Researcher: How does a nanobody grip a mostly helical surface where exposed leucine, methionine and proline lie among acidic side chains? The target is a DUF732 domain-containing protein from Mycobacteriaceae.

Target sequence: MTRVFATLALLIGAAITTAPTADADQDSYLKRIEPKMAFLTRTQILTEGQKVCQLIRSGHSSSDAIPMVVEDLNMSVPSAVDLIIAAVVELGC

Starting nanobody: QVQLVESGGGLVQAGGSLRLSCAASGFTRAPYRMAWFRRAPGKEREFVAAIYWIGGSAFYTDSVKGRFTISRDHAKNTVSLQMNSLRPEDTAVYYCAATRRPSVRHIPESYDYWGQGTRVTVSA

Here is the predicted structure of the unmutated complex.
């Protein structure tokens, strides 16, 4: 028998969430494409996806990235297209 | 208007080094890729090196791999070619080129903009 009124007003203010969206996007990108790219390191795959997005954000179409990806990673056009699609979908470009 | 101006050519002894520079102006949007080509006396233009402007990846013809380095500087709008361990067969007029179109081929037809060239002579 003792009432303790803790009026802790939970102010649902804007919790400053650190924005892990870039890390989550990178993780989903890697999970999608890494199994298809057996001879590449995680760093190579991630760096190339980021270059694809940089190119698109500069005003190029996603297909414009094909020659760059083919040459950078020494891969076939179909494989480059797979990587580009993964970058667009998962990295949000 | 897009203009490409090469500099840094000259006479150098075999085993020496030169640095070529290409100043780009007039681009309202970034180029897709920039390159160096060369024309030796009596020969057609041949590809030397290219660099993707956004990604920075570089590619070289086999005869210059390990000796030449292409680089770009976004702040100065320049492309450079560091040429080390020069040989008499590197003697040529060197041209800076640029394109805004994607292409898998490193041939002159893939490039829309050209400089006037800078002469490199490598003496024995």

Modeller: It has to cover nonpolar atoms while leaving polar groups with partners. Every structure and outcome here is computed, and none of these binders has been made or assayed. Numbering runs sequentially along each chain, without an antibody scheme.

Researcher: The binder's P102, in CDR3, rests against target D64 and P67. What's P to K at position 102 likely to do to binding?

Modeller: Likely diminish it greatly. No reliable pose emerges; proline may supply a compact fit and loop rigidity that lysine lacks.

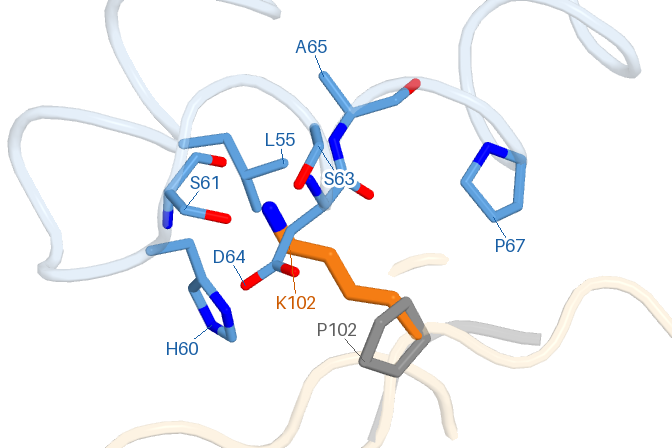
P to K at position 102, overlaid on the earlier pose, with the old side chain gray, the new orange, and target residues, including D64 and P67, blue. Dashes in these pictures mark polar contacts in a single prediction; the discussion ignores those that don't recur across predictions.

Researcher: Binder Y32, in CDR1, contacts target L55, H60 and D64, and hydrogen-bonds to D64's backbone. Before I order Y to F at position 32, does it hurt binding?

Modeller: Yes, predicted binding suffers, and the pose is uncertain. Phenylalanine keeps the ring, so the missing hydroxyl probably matters.

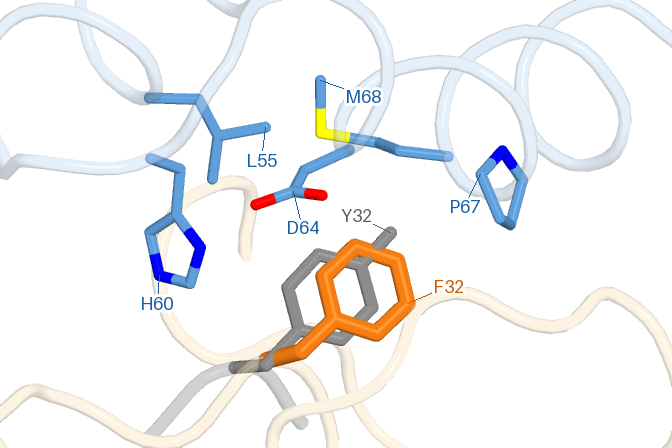
Y to F at position 32, near target L55, H60 and D64.

Researcher: True or false: replacing the proline over target D64 and P67, with Y instead of P at position 102, gives weaker binding than the incumbent's.

Modeller: True, far weaker in the prediction. The candidate has no dependable placement, perhaps because tyrosine is too bulky here.

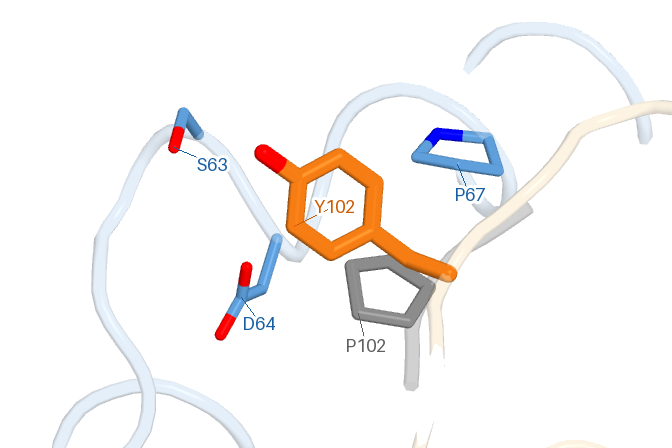
P to Y at position 102, near target S63, D64 and P67.

Researcher: In CDR3, H106 touches and hydrogen-bonds to target E71. Is binding better with H to R at position 106?

Modeller: No, it is predicted to be much worse, with no clear pose. Opposite charge apparently cannot replace histidine's shorter reach and ring shape.

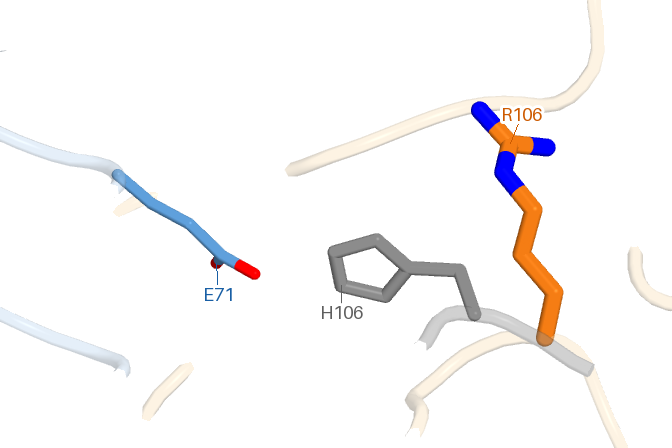
H to R at position 106, beside target E71.

Researcher: CDR2's Y52 contacts target M68 and E71, hydrogen-bonding to E71 and the P67 backbone, while CDR3's V104 meets P67. What are Y to W at position 52 and V to L at position 104 likely to do together?

Modeller: Likely diminish binding. The pose is unresolved, and neither substitution can be blamed alone.

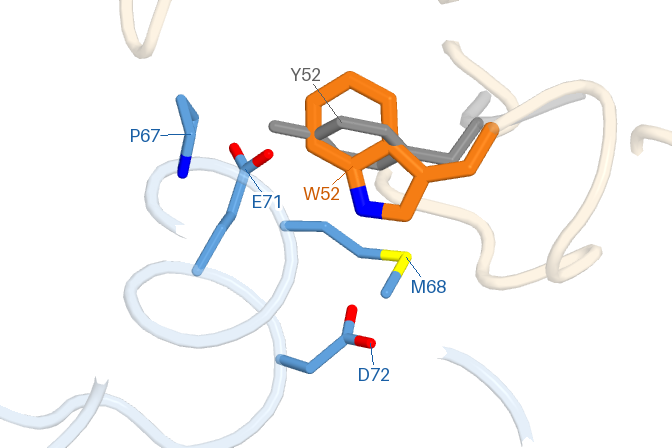
Y to W at position 52, near target P67, M68 and E71.

Researcher: Before I order P to L at position 102, again opposite target D64 and P67, does it hurt?

Modeller: Yes, modelled binding suffers, though less than with lysine or tyrosine. Placement is doubtful, suggesting that hydrophobicity alone doesn't reproduce proline's fit.

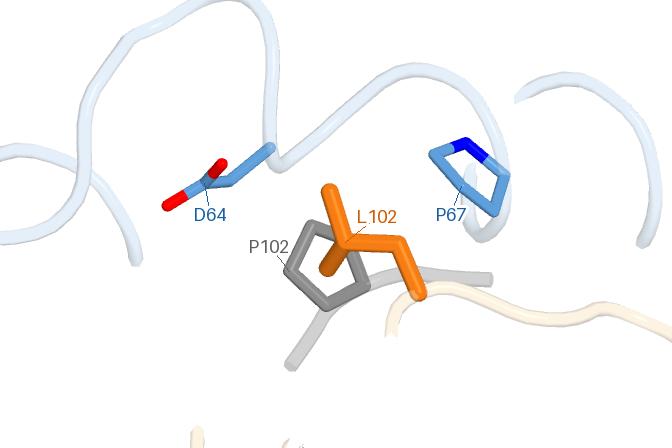
P to L at position 102, beside target D64 and P67.

Researcher: True or false: Y to V at position 32, replacing the ring against target L55, H60 and D64, loosens binding.

Modeller: True, the predicted loss is large. No convincing pose appears; valine lacks both ring and hydroxyl, which may explain why it fares worse than phenylalanine.

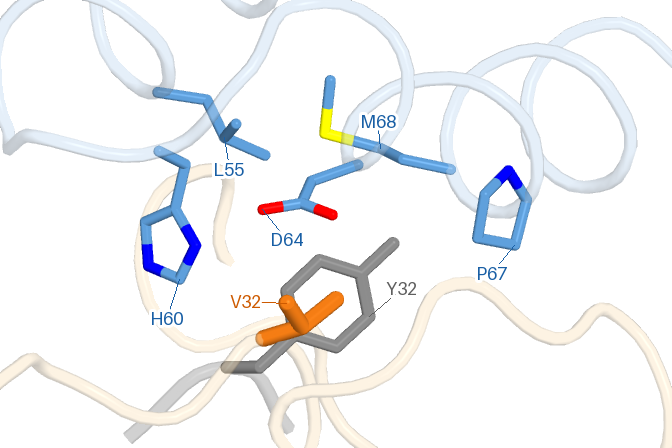
Y to V at position 32, near target L55, H60 and D64.

Researcher: Binder G55, in CDR2, only grazes target K51. Is binding better with G to K at position 55?

Modeller: No, far worse as computed, without a trustworthy pose. Lysine might repel K51, or the loop may need glycine's flexibility.

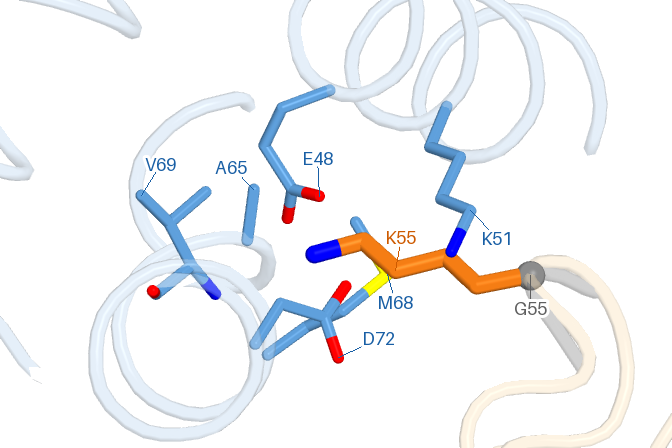
G to K at position 55, overlaid on the earlier pose near target E48, K51 and D72.

Researcher: Binder V104 leans on target P67. What's V to Y at position 104 likely to do?

Modeller: Likely enhance binding greatly, so this candidate becomes the incumbent. Tyrosine reaches target I66 as well as P67. The broader nonpolar contact seems to outweigh a lost hydrogen bond from binder R29 to the target's G59 backbone.

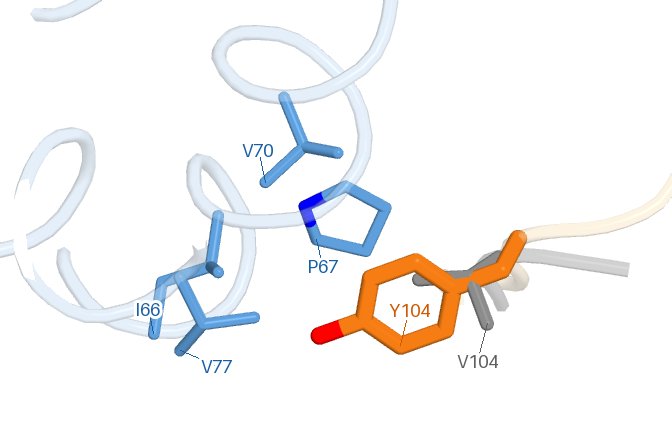
V to Y at position 104, near target I66, P67, V70 and V77.

Researcher: Binder Y32 still meets target L55, H60 and D64, and now hydrogen-bonds to both the D64 and M68 backbones. Before I order Y to K at position 32, does it hurt?

Modeller: Yes, predicted binding suffers badly. The pose is unreliable, and a flexible, charged chain presumably cannot fill the ring's place.

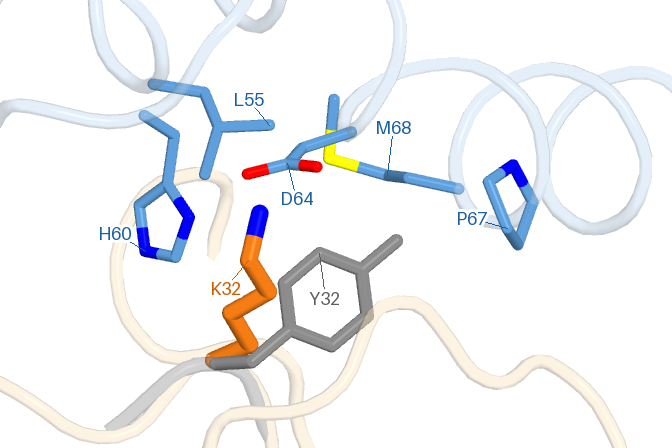
Y to K at position 32, overlaid on the earlier pose near target L55, D64 and M68.

Researcher: Binder Y52 now lies against target M68 and hydrogen-bonds to E71. True or false: with Y to V at position 52, the candidate binds less tightly than the incumbent.

Modeller: True, much less tightly as modelled, with no settled pose. Valine is probably too short for that packing and has no hydroxyl for E71.

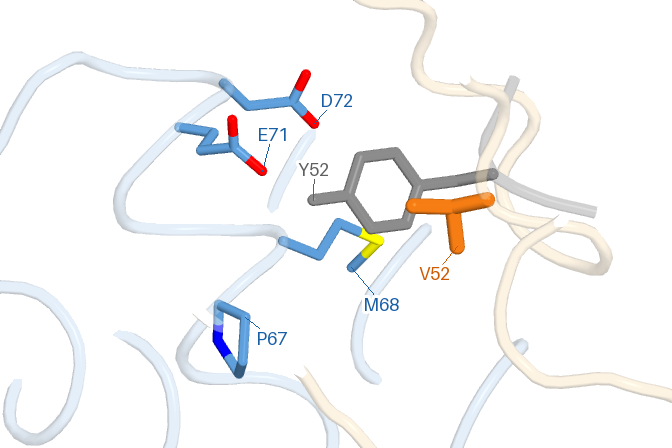
Y to V at position 52, near target M68 and E71.

Researcher: Binder F59, in CDR2, sits against target E71 and D72. Is binding better with F to R at position 59?

Modeller: No, the prediction is worse. Arginine touches E71 and hydrogen-bonds to its backbone, but loses D72 and forms no salt bridge. A ring may suit this spot better than a charge.

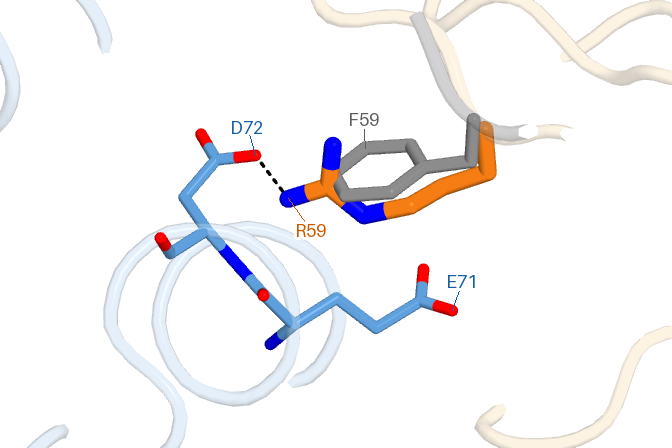
F to R at position 59, beside target E71 and D72.

Researcher: Against those same two acids, what's F to Y at position 59 likely to do?

Modeller: Likely enhance binding, and the substitution joins the incumbent. Tyrosine keeps the E71 contact and hydrogen-bonds to both residues' backbones and D72's side chain. Its added hydroxyl plausibly explains the gain.

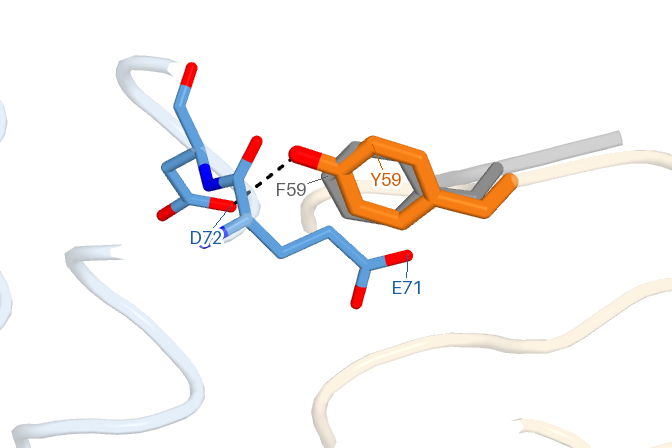
F to Y at position 59, beside target E71 and D72.

Researcher: Binder Y52 contacts target M68 and E71, hydrogen-bonding to the latter. Before I order Y to N at position 52, does it hurt?

Modeller: Yes, expected binding falls sharply. Asparagine only brushes M68. Binder Y32 loses target H60 and its M68 backbone bond, and binder Y59 loses its E71 backbone bond. Binder R33 gains a salt bridge to E71, apparently too little compensation.

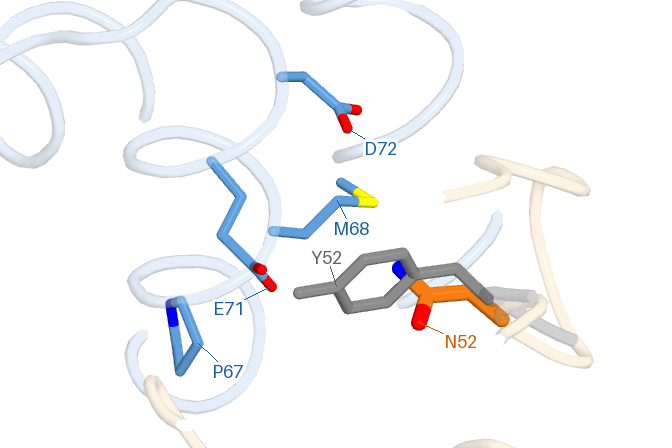
Y to N at position 52, near target M68 and E71.

Researcher: Take Y to P at position 52, opposite target M68 and E71, with S to Y at position 57, whose CDR2 serine hydrogen-bonds to target D72. True or false: binding weakens.

Modeller: True, severely in the prediction, and no credible pose remains. Losing Y52 could suffice, given the other candidates there, but the two effects aren't separated.

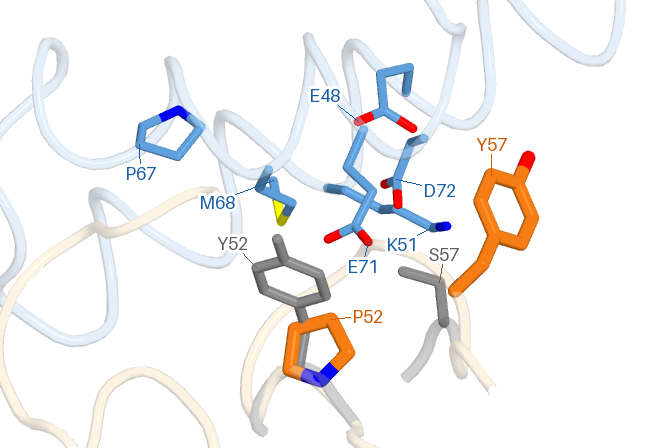
Y to P at position 52 and S to Y at position 57, overlaid on the earlier pose near target K51, M68, E71 and D72.

Researcher: Does this incumbent bind better with Y to V at position 32? Its tyrosine contacts target L55, H60 and D64 and bonds to the D64 and M68 backbones.

Modeller: No, again far worse as computed, with uncertain placement. The gains elsewhere seemingly cannot cover for this tyrosine.

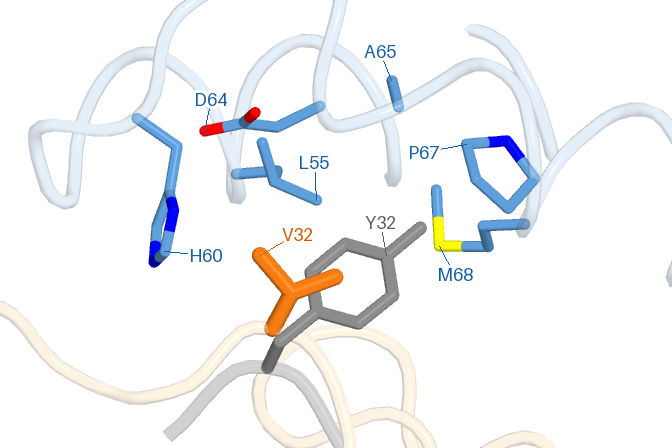
Y to V at position 32, near target L55, H60, D64 and M68.

Researcher: Binder Y59 hydrogen-bonds to target E71 and D72, while binder Y104 covers target I66, P67 and V77. What are Y to F at position 59 and Y to T at position 104 likely to do?

Modeller: Likely diminish binding greatly. Phenylalanine retains only packing against E71, and threonine reaches only P67. Lost hydrogen bonds and reduced coverage probably both contribute.

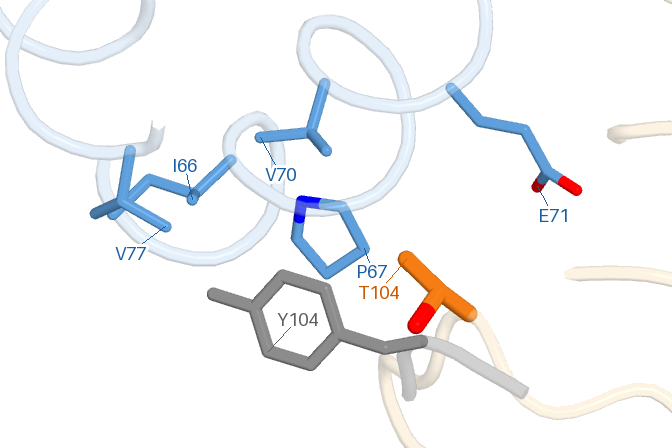
Y to T at position 104, near target I66, P67 and V77.

Researcher: CDR2's I54 contacts target Q54, L55 and S58, and CDR3's R100 skims target H60. Before I order I to V at position 54 with R to Y at position 100, does the pair hurt?

Modeller: No, it is predicted to help, and both substitutions are kept. Valine retains target Q54 and L55, while tyrosine still only skims H60. These contacts don't explain the gain, and neither change is isolated.

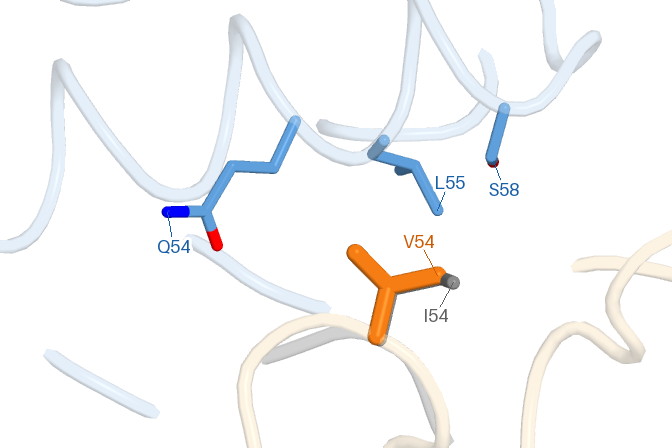
I to V at position 54, near target Q54, L55 and S58.

Researcher: Which candidate is best overall?

Modeller: The one carrying V54, Y59, Y100 and Y104, with a confidently modelled interface and far better predicted binding than the start: QVQLVESGGGLVQAGGSLRLSCAASGFTRAPYRMAWFRRAPGKEREFVAAIYWVGGSAYYTDSVKGRFTISRDHAKNTVSLQMNSLRPEDTAVYYCAATYRPSYRHIPESYDYWGQGTRVTVSA

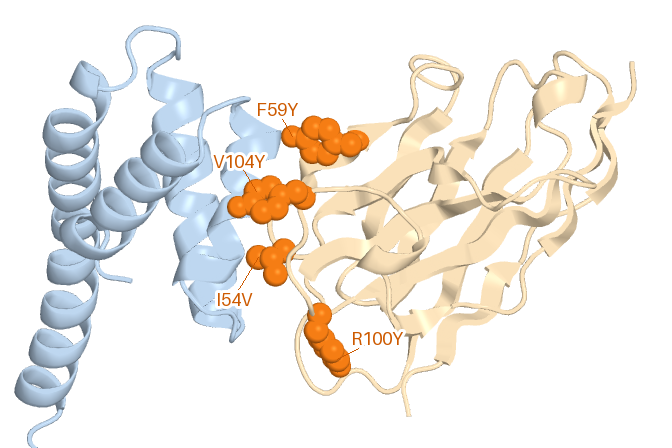
The final complex, target pale blue and binder pale orange, with side chains that differ from the start as orange spheres.

Researcher: What does this target want from a binder?

Modeller: The predictions favor tyrosines that combine packing with hydrogen bonds: binder Y32 against target L55, H60 and D64, binder Y52 at target M68 and E71, and binder Y59 at target E71 and D72. They also favor a broad ring at binder position 104, which ends up covering target P67, V70 and V77.

Around these, they favor keeping the binder's compact P102, flexible G55 and hydrogen-bonding H106, while its V54 and Y100 are supported only as a pair. They disfavor shrinking the four interface tyrosines, or introducing lysine or arginine merely because the target has acidic residues nearby.